# Side-chain changes in a nanobody against fish profilin

The target was profilin from teleost fish (Teleostei).

Target sequence: MSWIGYVTSLMDRGYTVDAAIVGCLTGQESVWAAHPGGDFERITPHEIQRLLIKDRGELFSNGLTLANTKCTVLRDRLNEDGVFTMDLRTKGTELQPDTFNICVGKSGQALVLVKGKKDVHGGKLNPMVDDMAAYLRKANL

Starting nanobody, numbered sequentially: QVQLVESGGGLVQVGGSLRLSCVVSGSLDSRSVLGWYRQAPGKRREMVADIAGRYIKFYAGSVKGRFTISRDNAKKTSYLQMNNVKPEDTGVYYCRLLQSGIYWGQGTQVTVSS

The two are predicted to dock like this:
Amino acid sequence: MSWIGYVTSLMDRGYTVDAAIVGCLTGQESVWAAHPGGDFERITPHEIQRLLIKDRGELFSNGLTLANTKCTVLRDRLNEDGVFTMDLRTKGTELQPDTFNICVGKSGQALVLVKGKKDVHGGKLNPMVDDMAAYLRKANL
Amino acid sequence: QVQLVESGGGLVQVGGSLRLSCVVSGSLDSRSVLGWYRQAPGKRREMVADIAGRYIKFYAGSVKGRFTISRDNAKKTSYLQMNNVKPEDTGVYYCRLLQSGIYWGQGTQVTVSS
């Protein structure tokens, strides 16, 4: 199974606008695959590293970026056994005033990222992200 | 122990439809992977479809758009809906469960006739 096949499975849900699988091992952070033409193609190693920082309170205080898009952390259970998800919301700008929910799921070697269409609740994103991350963990990824 | 029993195989005409079922006895993890594999005479067993948890599905290129995998966790059952079948779909179809280990059913024969 190619990495783009995993992204296709995430995009086939009908309520997602962007998706990516990114490697998260220390020193090897990179986008493995992302939805063609979506913003997640441009996620940087630094942005991946920031998702994984030990001081989780700092993320709540200062936020983060994904492909240079500012996000706030809504809920962080990324390191919680049996959950492994984190909920984000993009910040609106004058050029793009809408906000979008993003769910991040963690496997052993990767993060699964999904951005919902406008007005899609993060709770709708969580189960698909959880299923994919669990699938990757069963494949030792 | 965990056992898988397939049913629904049989003879189907080219262009027709058939639905396979796989019932899991014993423990079924809601995050498990249920899959369908097939083997034609003289060929290696190949993946047809997987469903990971409830929402994530994968298909072999040869069946995408024609076959649909689904699962019902309350009934501990995986389904493979085979539409617009072709002669090359002929083979023994095996259910596979991946959770704490790998489990296989005994298979059900599907034969596509002209």

All structures and binding outcomes described here were computed, and none was measured.

## Step 1: K57Y

Engineered into the starting design, which was the first baseline, K57Y was predicted to loosen binding greatly. K57, in the binder's CDR2, had hydrogen-bonded through its backbone to target S9. Tyrosine could in principle keep that bond, so the contacts did not explain the loss, and the variant could not be placed reliably on the target.

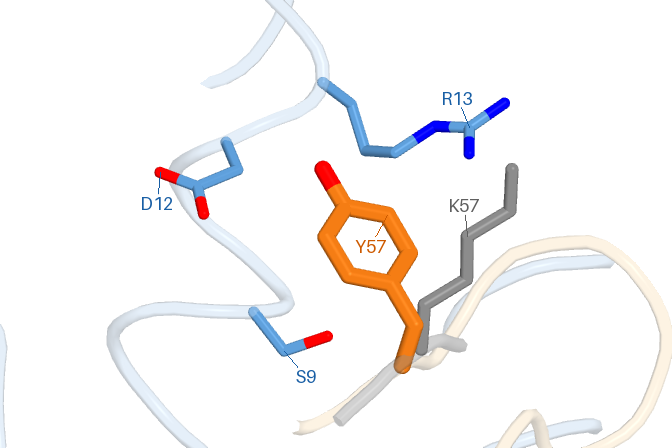
The K57Y change near target S9, D12 and R13, with the old side chain in gray, the new one in orange and target residues in blue. The close-ups each come from a single predicted structure, whose polar contacts are dashed; a bond that most other predictions lack is treated as absent in the text.

## Step 2: Y55W

Introducing Y55W sharply decreased predicted affinity. Y55 of CDR2 had rested against target R13, P127 and M128, with its backbone hydrogen-bonded to target D131. The variant's position was uncertain, but the larger indole may have fitted poorly where the tyrosine ring had lain.

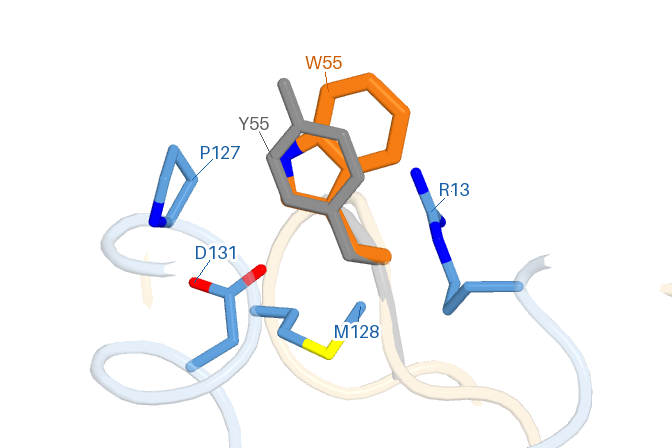
The Y55W change near target R13, P127, M128 and D131.

## Step 3: F58T and L98H

Together, F58T and L98H appeared highly detrimental to predicted binding. F58 of CDR2 had covered a largely hydrophobic patch formed by target M1, Y6, S9, M132 and Y135, whereas L98 of CDR3 had only grazed target K138. No dependable complex emerged. Small, polar threonine may have suited the patch poorly, but its effect could not be separated from that of histidine.

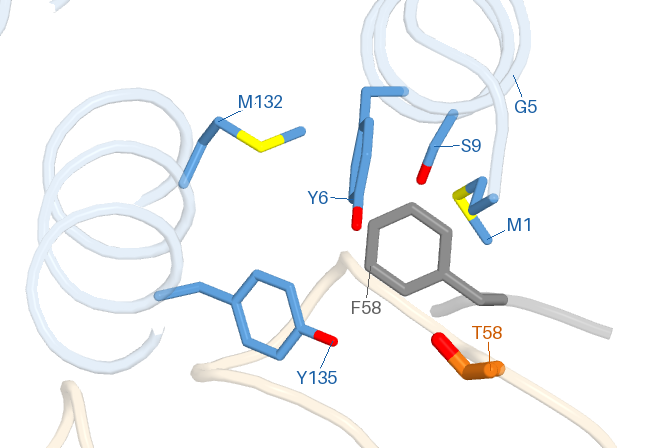
The F58T change near target M1, G5, Y6, S9, M132 and Y135.

## Step 4: R54Y

The R54Y variant was predicted to associate with profilin about as readily as the baseline, and was not retained. This CDR2 position kept its backbone hydrogen bond to target D131, and neighboring Y55 gained side-chain contact with the same aspartate. A bond made by the main chain probably explained why such different side chains served equally well.

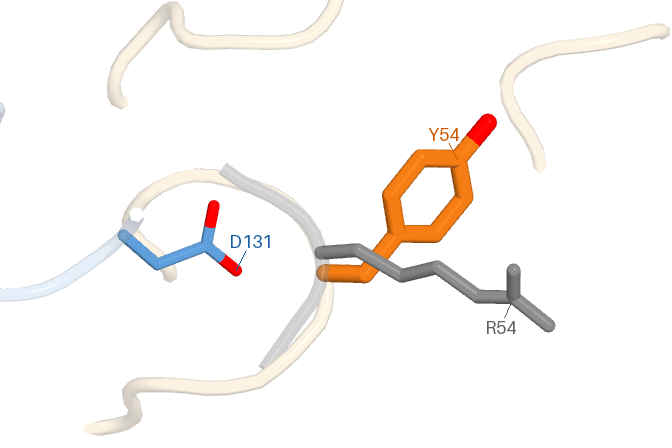
The R54Y change near target D131.

## Step 5: G53K and F58Y

Combining G53K with F58Y greatly loosened modelled binding. G53 of CDR2 had just brushed target D131, and the variant had no well-defined placement. Lysine might have crowded the loop despite its complementary charge, or tyrosine might have pushed a hydroxyl into the hydrophobic patch beneath F58.

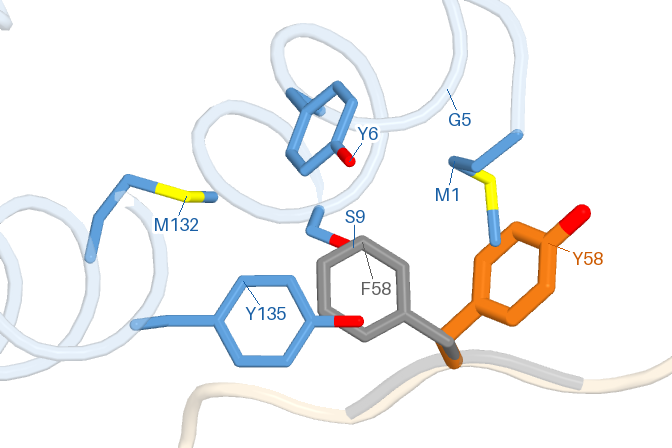
The F58Y change, with the variant overlaid on the baseline pose, near target M1, G5, Y6, S9, M132 and Y135.

## Step 6: L98Y

Introducing L98Y left predicted affinity essentially unchanged. Where leucine had scarcely reached target K138, tyrosine lay against it and hydrogen-bonded to its backbone. These added contacts brought no evident benefit, and the baseline kept leucine.

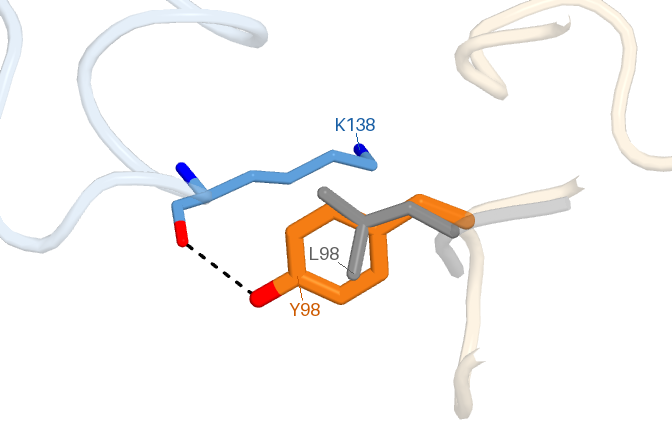
The L98Y change near target K138.

## Step 7: Y55N and F58W

Y55N with F58W appeared very damaging to computed binding, and left the binder's orientation uncertain. Asparagine removed the ring that had met target P127 and M128, while tryptophan added bulk beside target Y6 and Y135. Either could have spoiled the fit.

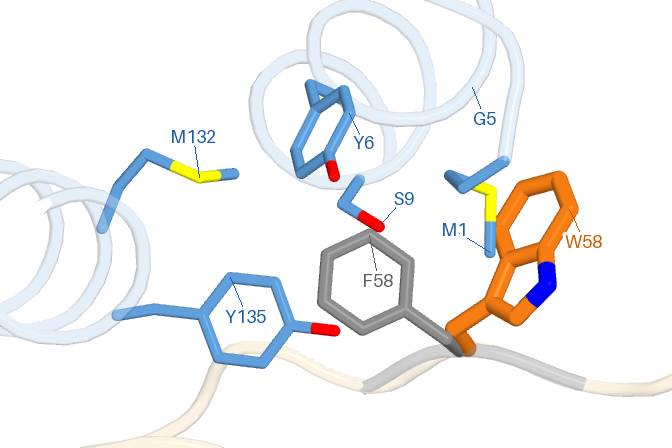
The F58W change, with the variant overlaid on the baseline pose, near target M1, G5, Y6, S9, M132 and Y135.

## Step 8: Y55W and F58L

The variant carrying Y55W and F58L was predicted to associate less readily than the baseline. Both aromatic contacts of CDR2 were altered, and the complex could not be modelled reliably. The loss was smaller than with Y55W alone, which suggested that leucine, still hydrophobic though smaller than phenylalanine, had not added to the harm.

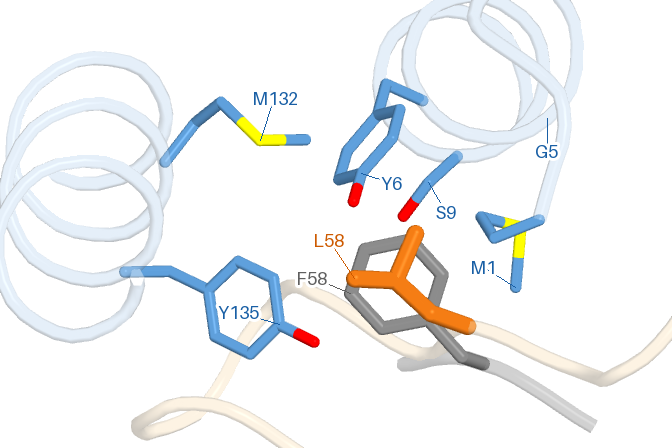
The F58L change near target M1, G5, Y6, S9, M132 and Y135.

## Step 9: G53I

Engineered into the baseline, G53I greatly weakened predicted binding. Glycine had sat close to target D131, and the variant found no convincing placement. A branched, nonpolar side chain could have crowded that carboxylate or restricted a backbone conformation available to glycine.

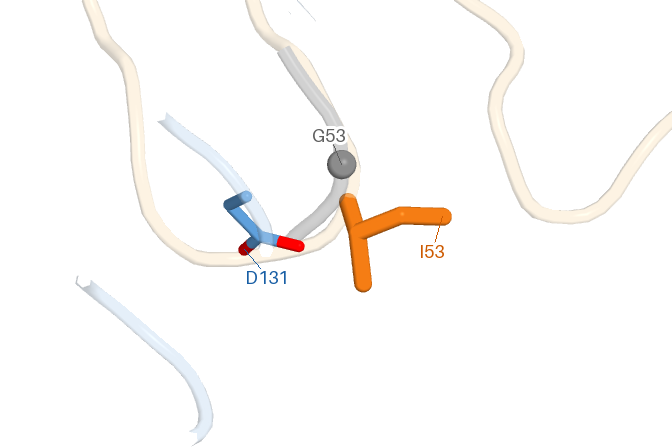
The G53I change, with the variant overlaid on the baseline pose, near target D131.

## Step 10: G53N

Introducing G53N also decreased expected affinity steeply, again without a trustworthy complex. Asparagine could in principle donate a hydrogen bond to target D131, yet it fared as poorly as isoleucine. Limited space or loop geometry therefore seemed more important here than polarity.

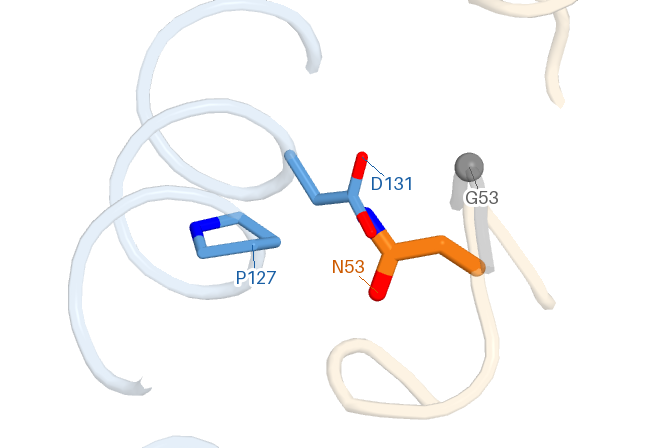
The G53N change, with the variant overlaid on the baseline pose, near target P127 and D131.

## Step 11: Y55D

Y55D appeared strongly detrimental to predicted binding. Aspartate might have paired with target R13, but it gave up the ring contacts with target P127 and M128 and brought negative charge near target D131. Although the new contacts were unresolved, the losses with both larger and smaller residues suggested a close fit for tyrosine.

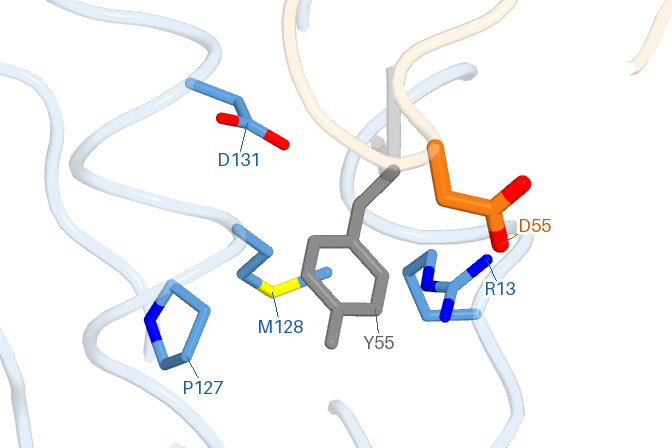
The Y55D change, with the variant overlaid on the baseline pose, near target R13, P127, M128 and D131.

## Step 12: R31Y and F58A

With R31Y and F58A, the binder was predicted to associate far less readily. R31 of CDR1 had formed a salt bridge with target D130, although it also lay near the like charge of target R137. Tyrosine removed that charge, and alanine removed most of the side chain covering the hydrophobic patch. The variant could not be positioned with confidence, and neither change could be blamed alone.

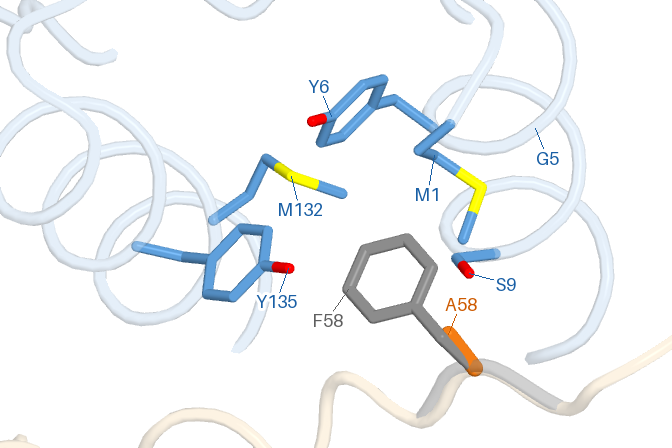
The F58A change, with the variant overlaid on the baseline pose, near target M1, G5, Y6, S9, M132 and Y135.

## Step 13: F58L and L98N

Engineered together, F58L and L98N tightened predicted binding, and this variant became the baseline. L58 kept contact with target Y6 and Y135 but covered less of the patch than phenylalanine had. N98, like leucine, only skimmed target K138.

The gains lay elsewhere. Binder V33 now met target K138, and binder D50 lay against target Y135 and hydrogen-bonded to it. The smaller residue at 58 may have let the binder settle differently against this helix, although the credit belonged to the pair.

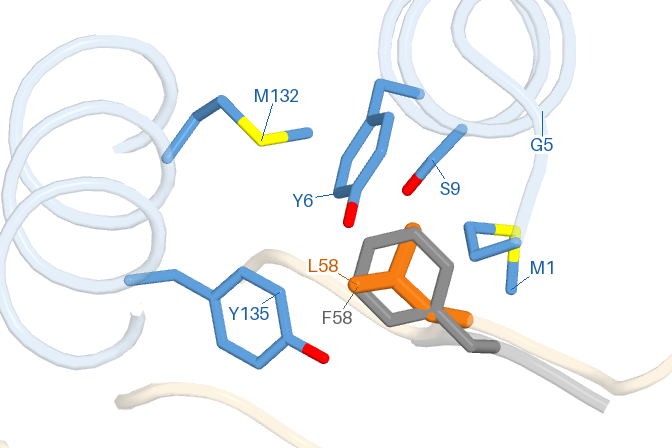
The F58L change near target M1, G5, Y6, S9, M132 and Y135.

## Step 14: D50N and I56L

Introducing D50N and I56L into the new baseline greatly decreased predicted affinity, and both were discarded. In CDR2, D50 had hydrogen-bonded to target Y135, and I56 had nestled against target D131 and M132. The variant's placement was unreliable. An amide might have accepted the hydrogen bond less well than a carboxylate, or leucine's different branching might have disturbed the fit.

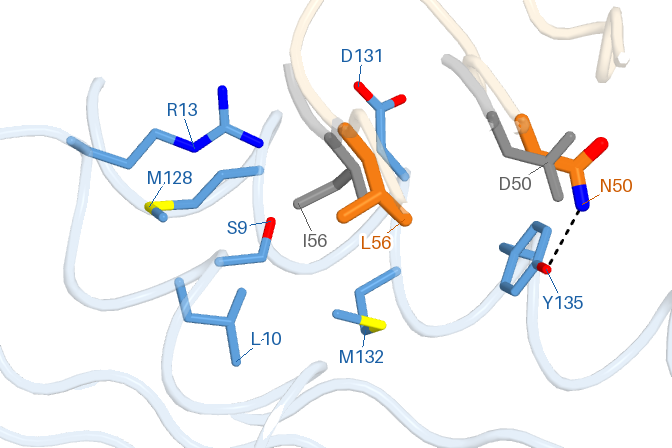
The I56L and D50N changes near target S9, L10, R13, M128, D131, M132 and Y135.

## Step 15: K57Y

On the baseline carrying L58 and N98, K57Y appeared beneficial to predicted binding and was carried forward. Y57 kept the backbone hydrogen bond to target S9 and added no clear contact, so the contacts did not explain the gain. The same change had been very costly in step 1. Its effect evidently depended on the surrounding sequence, perhaps on the adjacent residue 58.

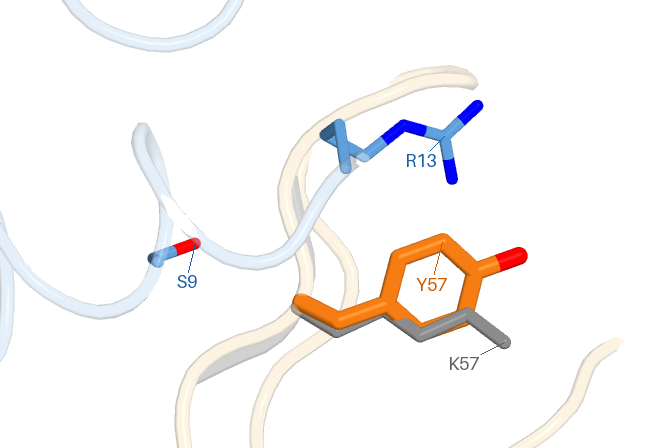
The K57Y change near target S9 and R13.

## Step 16: A52S

The A52S variant was predicted to associate far less readily than the baseline, and was set aside. The methyl group of A52, in CDR2, had pressed against target Y135. No reliable complex was obtained, but serine may have placed a hydroxyl in a tight, nonpolar space without a hydrogen-bond partner.

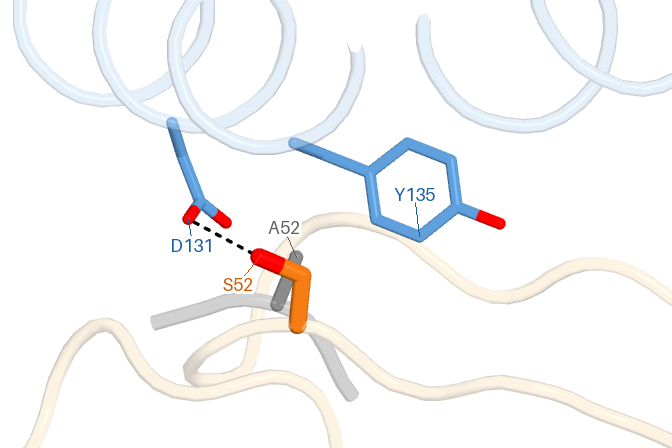
The A52S change near target D131 and Y135.

## The final design and what profilin favored

The best design came from step 15. It carried K57Y, F58L and L98N, and its predicted binding was far better than that of the starting nanobody.

Final sequence: QVQLVESGGGLVQVGGSLRLSCVVSGSLDSRSVLGWYRQAPGKRREMVADIAGRYIYLYAGSVKGRFTISRDNAKKTSYLQMNNVKPEDTGVYYCRLNQSGIYWGQGTQVTVSS

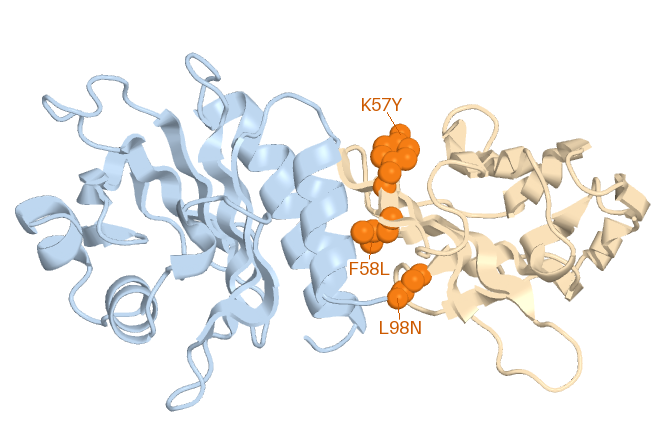
The final complex, with the target in pale blue, the binder in pale orange and the side chains that differ from the start as orange spheres.

In the confidently modelled final complex, CDR2 supplied most of the interface with profilin's N- and C-terminal helices. Target Y135 was central, surrounded by binder V33, D50, A52 and L58. Here the predictions favored compact nonpolar side chains and a hydrogen-bond acceptor at 50. L58 also reached target M1 and Y6, while binder I56 covered target D131 and M132. Tyrosine was preferred at 55, against target P127, M128 and D131.

The binder's backbone bonded to target D131 at 54 and 55, and to target S9 at 57. Position 54 accepted arginine or tyrosine, whereas tyrosine at 57 helped only alongside L58 and N98. Basic binder residues complemented the acidic ones on the target, with R31 paired to D130 and D131 and framework K64 to D12. Binder M47 touched target M1, and binder N98 rested against target K138.

The predictions argued against adding a side chain at G53, a hydroxyl at A52, or tryptophan or aspartate at 55. Threonine, alanine, tyrosine and tryptophan at 58 all fared poorly, as did R31Y, D50N and I56L, but each was tried only in a pair. Overall, the predictions favored a closely fitting CDR2 with its backbone hydrogen bonds intact over simply adding bulk or contacts.